Researcher: A phenylalanine on a helix of the target, a DUF6922 domain-containing protein from Bacteroidota, shares its site with aspartates on nearby loops. What does a nanobody need there?

The target sequence is: MDLPIRKELFWDINAAELDPVKHRRLIIERVFSLGTLDELRVILQFYGKEIIREEIMKVGYLDPKTFSFVVSYLKIPKTKMTCYIRKQLRPQHWT

The starting nanobody is: EVQLVESGGGLVQAGGSLRLSCVASGISSSLIYAAWYRQPPGNERDWVATIGFEGAFYADSVKGRFTVSRDNAKNTLYLQMNSLEPEDTATYYCWDYTRYIWGQGTLVTVSS

Folding the sequences together gives this model.
């Protein structure tokens, strides 16, 4: 890995094939969900905030804690988040 | 057609310094996402440093001694190498993450 990000975050891909530009959405998703603050700083510096905003908006699922952090930190309207739109279109428990 | 050309290699004594350059030629040749690698004689190519949008990242073996920088106006990536050690002897390559191309390399030899 050509970035100081733990290889263990990418259990589903061969580490030798992991490319920071080709796999940017996966890397961004994993670091926001499971990364350390140092790893978050790395992707902010490497990609820049605008690319991160564009890619994270297209991620299909984020856990609620990560979702709240992303929306607040990157100042993204929740209605632009794919993971939020998908959740709103799914049947919810009635109450 | 885009090419990367490294230069600045040579023979230097331990403790010395060298500055490598990697010039991207061709049309839109921005080196925003780029890296330096090195291949010691008889060994595999090892990562040295990476530069991105505004940050730089270094292998542990070169932290504090090497600095990567970029001149966007000249489409040029630099590697400033200080406090050189014999273990830094290698052919140094530039890598462009946007175009997935290597340079041809520049040889650095550090004598003890």
């Amino acid at each position: 890995m050509d970035l100081p990000i733990r290889k263990e975050l990418f259990w589903d891909i061969n580490a030798a094939e992991l490319d920071p530009v080709k796999h940017r959405r996966l890397i961004i998703e994993r670091v926001f969900s499971l990364g350390t603050l140092d790893e978050l700083r790395v992707i902010l510096q490497f990609y820049g905030k605008e690319i991160i905003r564009e890619e994270i908006m297209k991620v299909g699922y984020l856990d609620p804690k990560t979702f709240s952090f992303v929306v607040s930190y990157l100042k993204i309207p929740k209605t632009k988040m794919t993971c939020y739109i998908r959740k709103q279109l799914r049947p919810q428990h009635w109450t | 057609e885009v090419q990367l050309v490294e230069s600045g290699g040579g023979l230097v004594q331990a403790g010395g310094s060298l500055r490598l350059s990697c010039v991207a030629s061709g049309i839109s040749s921005s080196l925003i996402y780029a890296a330096w690698y090195r291949q010691p004689p008889g060994n595999e190519r090892d990562w040295v440093a990476t530069i991105g949008f505004e940050g730089a990242f270094y292998a542990d073996s070169v932290k504090g001694r090497f600095t990567v920088s970029r001149d966007n106006a000249k489409n040029t990536l630099y590697l400033q190498m200080n406090s050189l050690e014999p273990e830094d002897t290698a052919t140094y390559y530039c890598w462009d993450y946007t175009r997935y191309i290597w340079g041809q390399g520049t040889l650095v030899t550090v004598s003890s």

Modeller: The structures and the effects on binding are all predicted rather than measured, and may be mistaken. Numbering is sequential along each chain and follows no antibody scheme.

That phenylalanine is target F46, and the binder's Y33, T50 and F57 lie against it. The backbone of binder residues 53 to 55, in CDR2, hydrogen-bonds to the target backbone at Q45 and F46. Target D2 meets the binder's Y37, W47, T50 and Y97, while target D19 meets its Y100. Each mutant is compared with the parent sequence, the best design up to that point.

Researcher: What do Y33V in CDR1 and F53Y in CDR2 do?

Modeller: The mutant ranks far worse. Y33 rests on target V21 and F46 and hydrogen-bonds to the Y47 backbone, while F53 lies against target Y47 and G48. Valine shortens one side chain and tyrosine adds a hydroxyl to the other, but the mutant cannot be placed reliably, so its contacts are unknown.

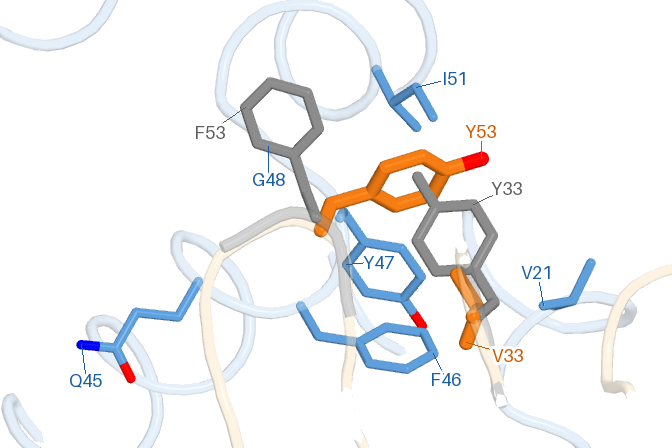
Y33V and F53Y overlaid on the parent pose near target V21, F46 and Y47, with old side chains gray, new ones orange and target residues blue. In every panel, a dashed line is a polar contact in that particular model; the text follows the consensus of the predictions, so the two can differ.

Researcher: And T50G with F53A, both in CDR2?

Modeller: They are predicted to diminish binding greatly. T50 hydrogen-bonds to the backbone of target D2 and touches F46. Removing its side chain along with the F53 ring probably leaves too little contact surface, though there is no trustworthy pose to confirm that.

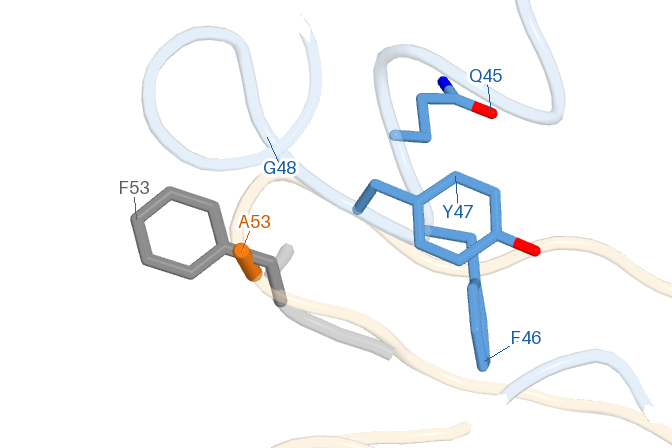
F53A beside target Q45, F46, Y47 and G48.

Researcher: What about Y33W with G55Q?

Modeller: This is expected to be a much weaker binder, and its placement is uncertain. G55 bonds backbone to backbone with target Q45. Glycine permits turns that other residues resist, and tryptophan needs more room than tyrosine, so either swap could be responsible.

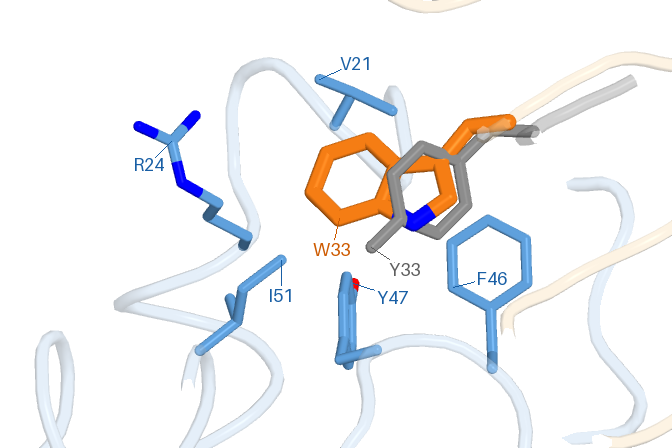
Y33W among target V21, R24, F46, Y47 and I51.

Researcher: How do the binder swaps I51V in CDR2 and Y97F in CDR3 fare?

Modeller: They rank far worse, with no dependable pose. Binder I51 only grazes target F46, whereas Y97 sits on target P20 and V21 and hydrogen-bonds to D2. Losing the hydroxyl is a plausible cause, but I51V cannot be ruled out.

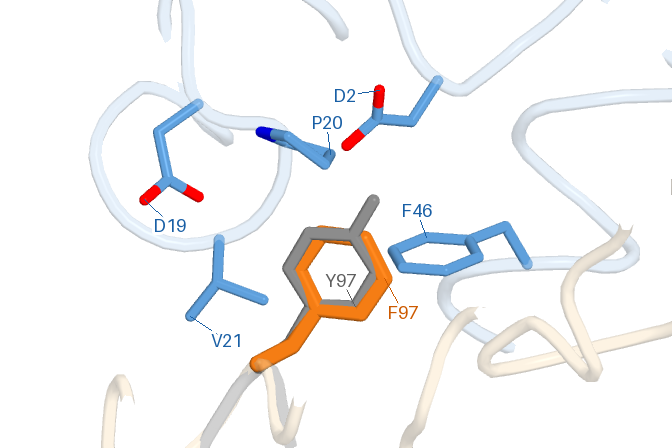
Y97F overlaid on the parent pose near target D2, P20 and V21.

Researcher: Suppose T50Y, F57I and Y97V come together.

Modeller: Predicted binding falls sharply. F57, in CDR2, covers a nonpolar patch of target L3, P4, V42 and F46. The swaps remove that ring and the one at 97 while adding bulk at 50. No clear binding arrangement emerges to show which matters most.

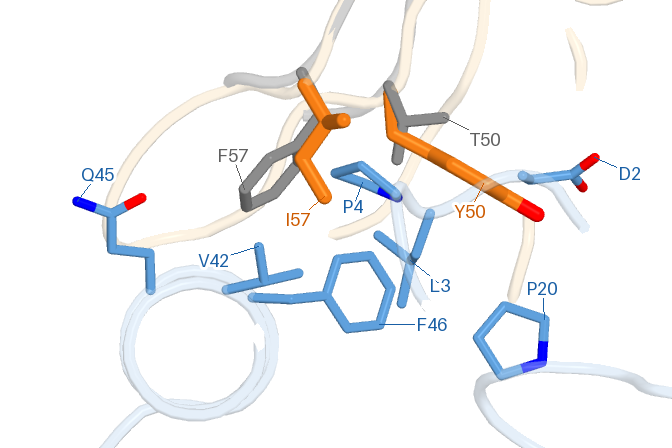
F57I and T50Y overlaid on the parent pose near target D2, L3, P4, V42 and F46.

Researcher: And Y33L, T50I and G55E?

Modeller: That mutant ranks far worse and has no reliable placement. It lacks the hydroxyls that reach the target backbone at Y47 and D2, and puts a charged side chain in place of the glycine by target Q45. Any of these could contribute.

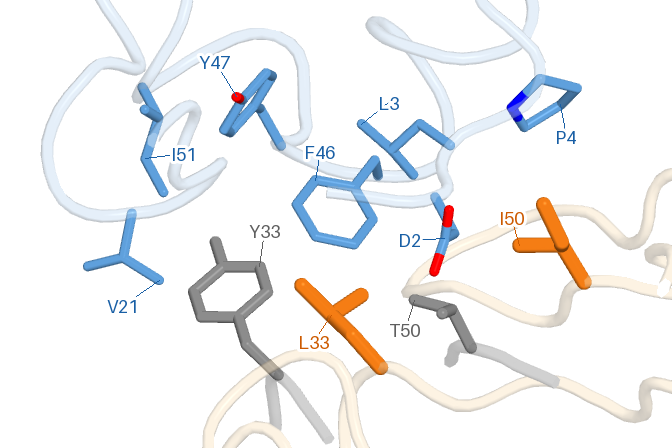
Y33L and T50I near target D2, V21, F46 and Y47.

Researcher: What happens with Y33F, E54T and Y100R?

Modeller: They are predicted to boost binding, and all three enter the parent sequence. F33 gives up the hydrogen bond to target Y47 but keeps V21 and F46 and adds target I51, nonpolar neighbours that suit a plain ring. T54 retains the backbone pairing with target Q45 and makes an additional hydrogen bond to that residue's backbone. In CDR3, R100 replaces tyrosine's hydrogen bond and packing against target D19 with a salt bridge. Each change is chemically reasonable, but their contributions cannot be separated.

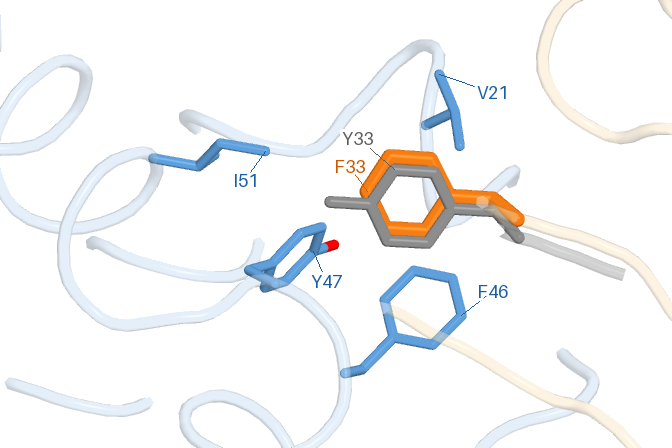
Y33F beside target V21, F46, Y47 and I51.

Researcher: What if F33Y restores the tyrosine, alongside T50V?

Modeller: The mutant ranks worse. Y33 regains its bond to the target Y47 backbone and loses touch with target I51. V50 lies against target D2 and F46, but has no hydroxyl for the D2 backbone. As valine is about threonine's size, that polar contact may matter, although F33Y could also explain the drop.

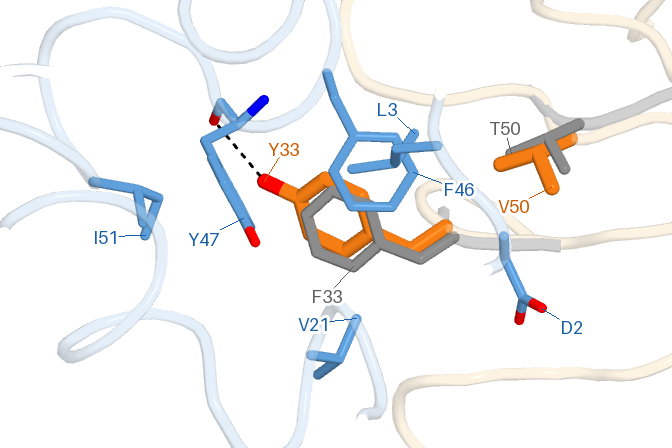
F33Y and T50V near target D2, V21, F46, Y47 and I51.

Researcher: How about S28T in CDR1 with F53L?

Modeller: This is expected to be a stronger binder, so both swaps are kept. Like F53, L53 bonds through its backbone to target F46 and leans on Y47, though it no longer touches G48. Residue 28 has no stable target contact in either form. The contacts do not explain the gain.

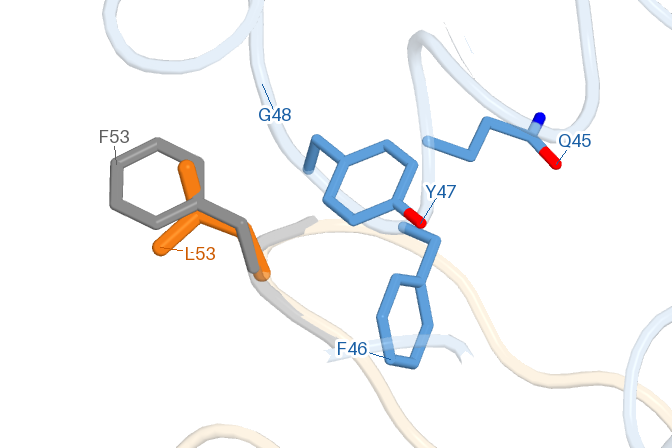
F53L beside target Q45, F46, Y47 and G48.

Researcher: And A34M alone?

Modeller: It ranks better and joins the parent sequence. Neither alanine nor methionine at this CDR1 position makes lasting contact with the target. Methionine might fill space within the nanobody and steady the neighbouring F33, but that is only an inference.

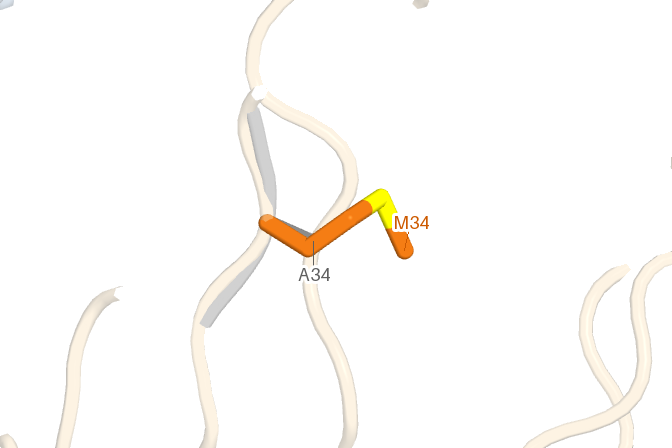
A34M, with no target residue close enough to draw.

Researcher: What does F33Y do when paired with T50H?

Modeller: The pair is predicted to diminish binding severely, leaving no credible pose. The earlier mutant with F33Y and T50V suffers less, which suggests that histidine fits poorly between target D2 and F46. The parent sequence differs between the two, however.

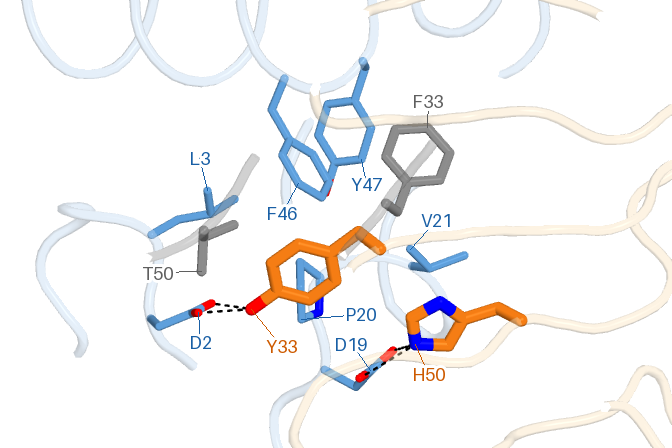
F33Y and T50H near target D2, V21, F46 and Y47.

Researcher: What about A56T in CDR2?

Modeller: It ranks about the same, and A56 stays. Neither residue holds a contact with the target. The adjacent F57 picks up target Q45, to no evident benefit.

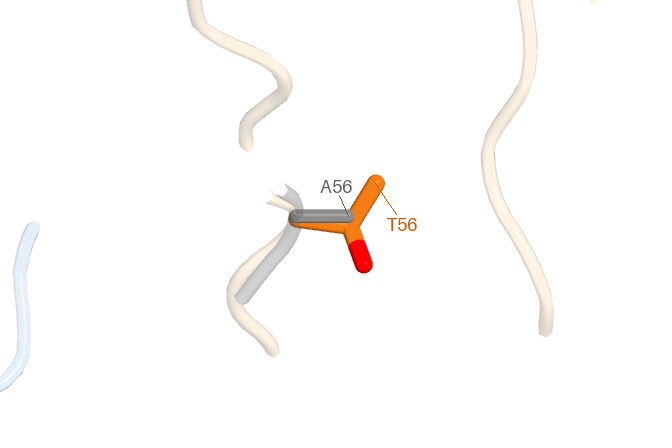
A56T, with no target residue within drawing range.

Researcher: And S30G in CDR1?

Modeller: Predicted binding is essentially unchanged, so the swap is not kept. Serine has no steady target contact to lose, and glycine gains none.

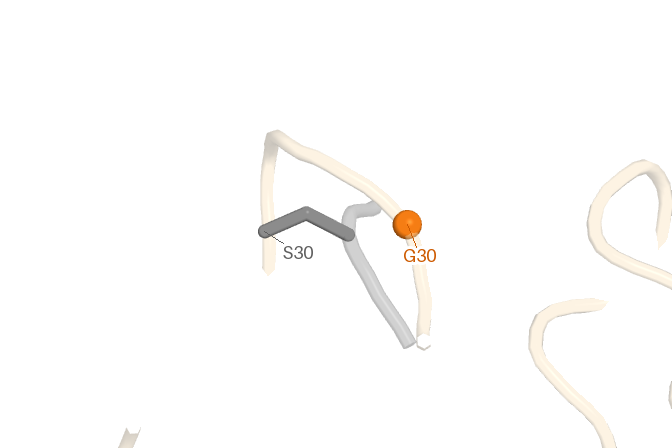
S30G, shown without target residues because none is near.

Researcher: How does a binder with I51Q, F57L and Y97T compare?

Modeller: It ranks far worse. Q51 loses the faint touch on target F46. L57 keeps target V42 and F46 and adds Q45, but lets go of L3 and P4. T97 still meets target P20 and V21 and hydrogen-bonds to D2, without packing against it. Elsewhere, F33 loses target I51 and G55 loses its backbone bond to target Q45. New contacts from binder Y37, W47 and T54 apparently do not compensate. The smaller side chains may fill the site less well, but no swap is isolated.

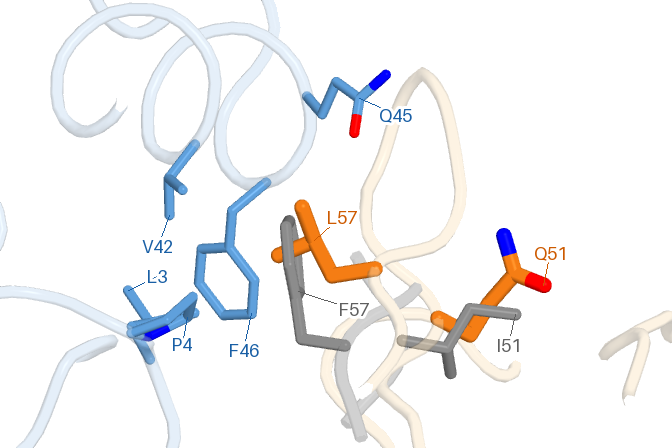
Binder F57L and I51Q near target L3, P4, V42, Q45 and F46.

Researcher: What does I32L in CDR1 do?

Modeller: The mutant ranks roughly level with the parent sequence, which keeps I32. The two side chains are similar in size and chemistry, and neither engages the target consistently.

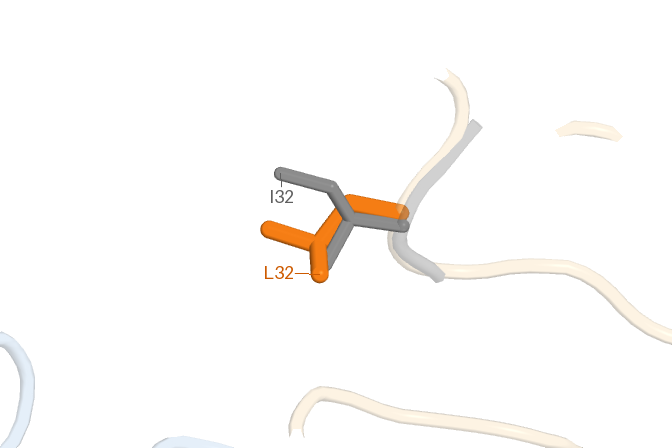
I32L, with no target residue near enough to show.

Researcher: And Y97R?

Modeller: A much weaker binder is expected. Arginine replaces tyrosine's hydrogen bond and packing at target D2 with salt bridges to D2 and D19, and still touches P20 and V21. Binder F33 also gains target Y47, and T50 gains a hydrogen bond to D2. These contacts do not account for the loss. Perhaps tyrosine's rigid, hydroxyl-tipped ring fits better, or R97 competes with R100 for target D19.

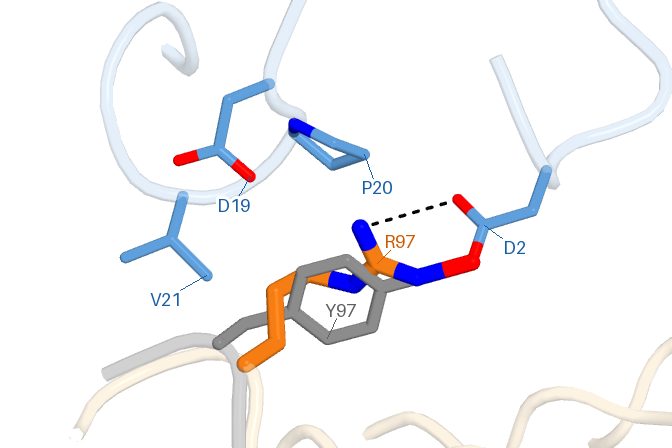
Y97R beside target D2, D19, P20 and V21.

Researcher: What about F33L?

Modeller: It is predicted to diminish binding. Leucine keeps target F46 but loses V21 and I51, suggesting that the ring is better at spanning this patch. Binder Y97 also loses target V21 and its hydrogen bond to D2. Fresh packing by binder Y37, L53 and Y97 does not appear to make up for that.

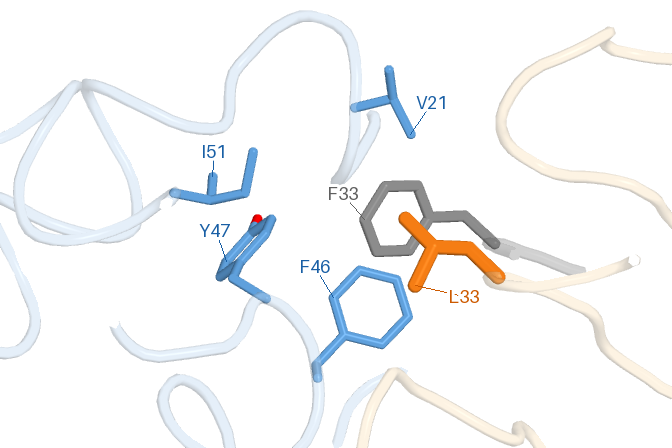
F33L among target V21, F46, Y47 and I51.

Researcher: And G55N with F57A?

Modeller: The mutant ranks far worse, and it sits differently on the target. N55 merely brushes target Q45 and F46, without glycine's backbone bond. A57 keeps none of the ring's contacts with target L3, P4, V42 and F46. Either loss could unseat CDR2.

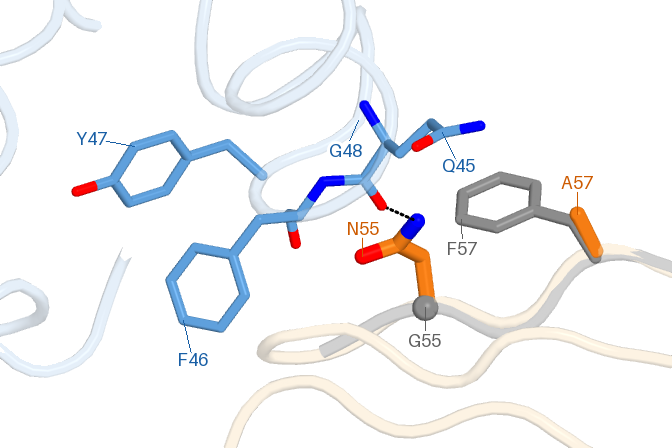
F57A and G55N near target Q45, F46, Y47 and G48, with the old binder overlaid on the new pose.

Researcher: Which design is best overall?

Modeller: The one carrying S28T, Y33F, A34M, F53L, E54T and Y100R. It ranks far better than the start, and its interface is predicted with moderate confidence.

Its sequence is: EVQLVESGGGLVQAGGSLRLSCVASGITSSLIFMAWYRQPPGNERDWVATIGLTGAFYADSVKGRFTVSRDNAKNTLYLQMNSLEPEDTATYYCWDYTRRIWGQGTLVTVSS

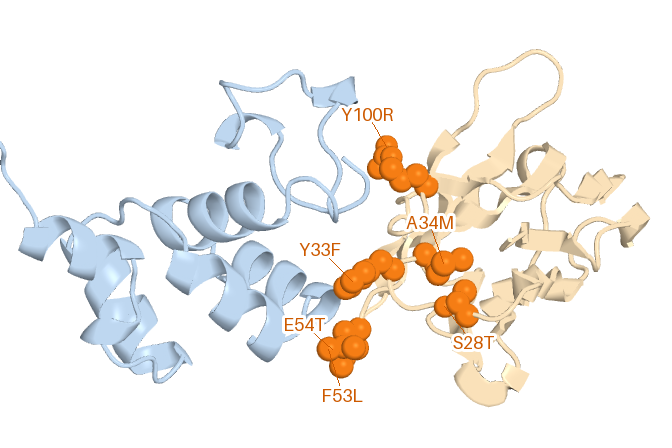
The final complex, with the target pale blue, the binder pale orange and side chains that differ from the start as orange spheres.

Researcher: So what does this target want from a binder?

Modeller: The predictions favor nonpolar cover around target F46, with polar partners for the aspartates. Single swaps support phenylalanine over leucine at binder position 33, spanning target V21, F46 and I51, and tyrosine over arginine at 97, lying on target P20 and V21 while bonding to D2. They also support methionine at 34, despite its lack of a steady contact.

The rest comes from combined swaps and is less certain. It favors phenylalanine at 57 for target L3, P4, V42 and F46, a small hydroxyl-bearing threonine at 50 for the D2 backbone, and arginine at 100 for D19. Binder L53, T54 and G55 maintain the backbone pairing with target Q45 and F46. Framework Y37 and W47 also meet target D2, but no mutant tests them.

The predictions argue against shrinking the rings at 33, 57 or 97, replacing T50 or G55, and assuming that an added salt bridge must help. The swaps at 30, 32 and 56 make little predicted difference.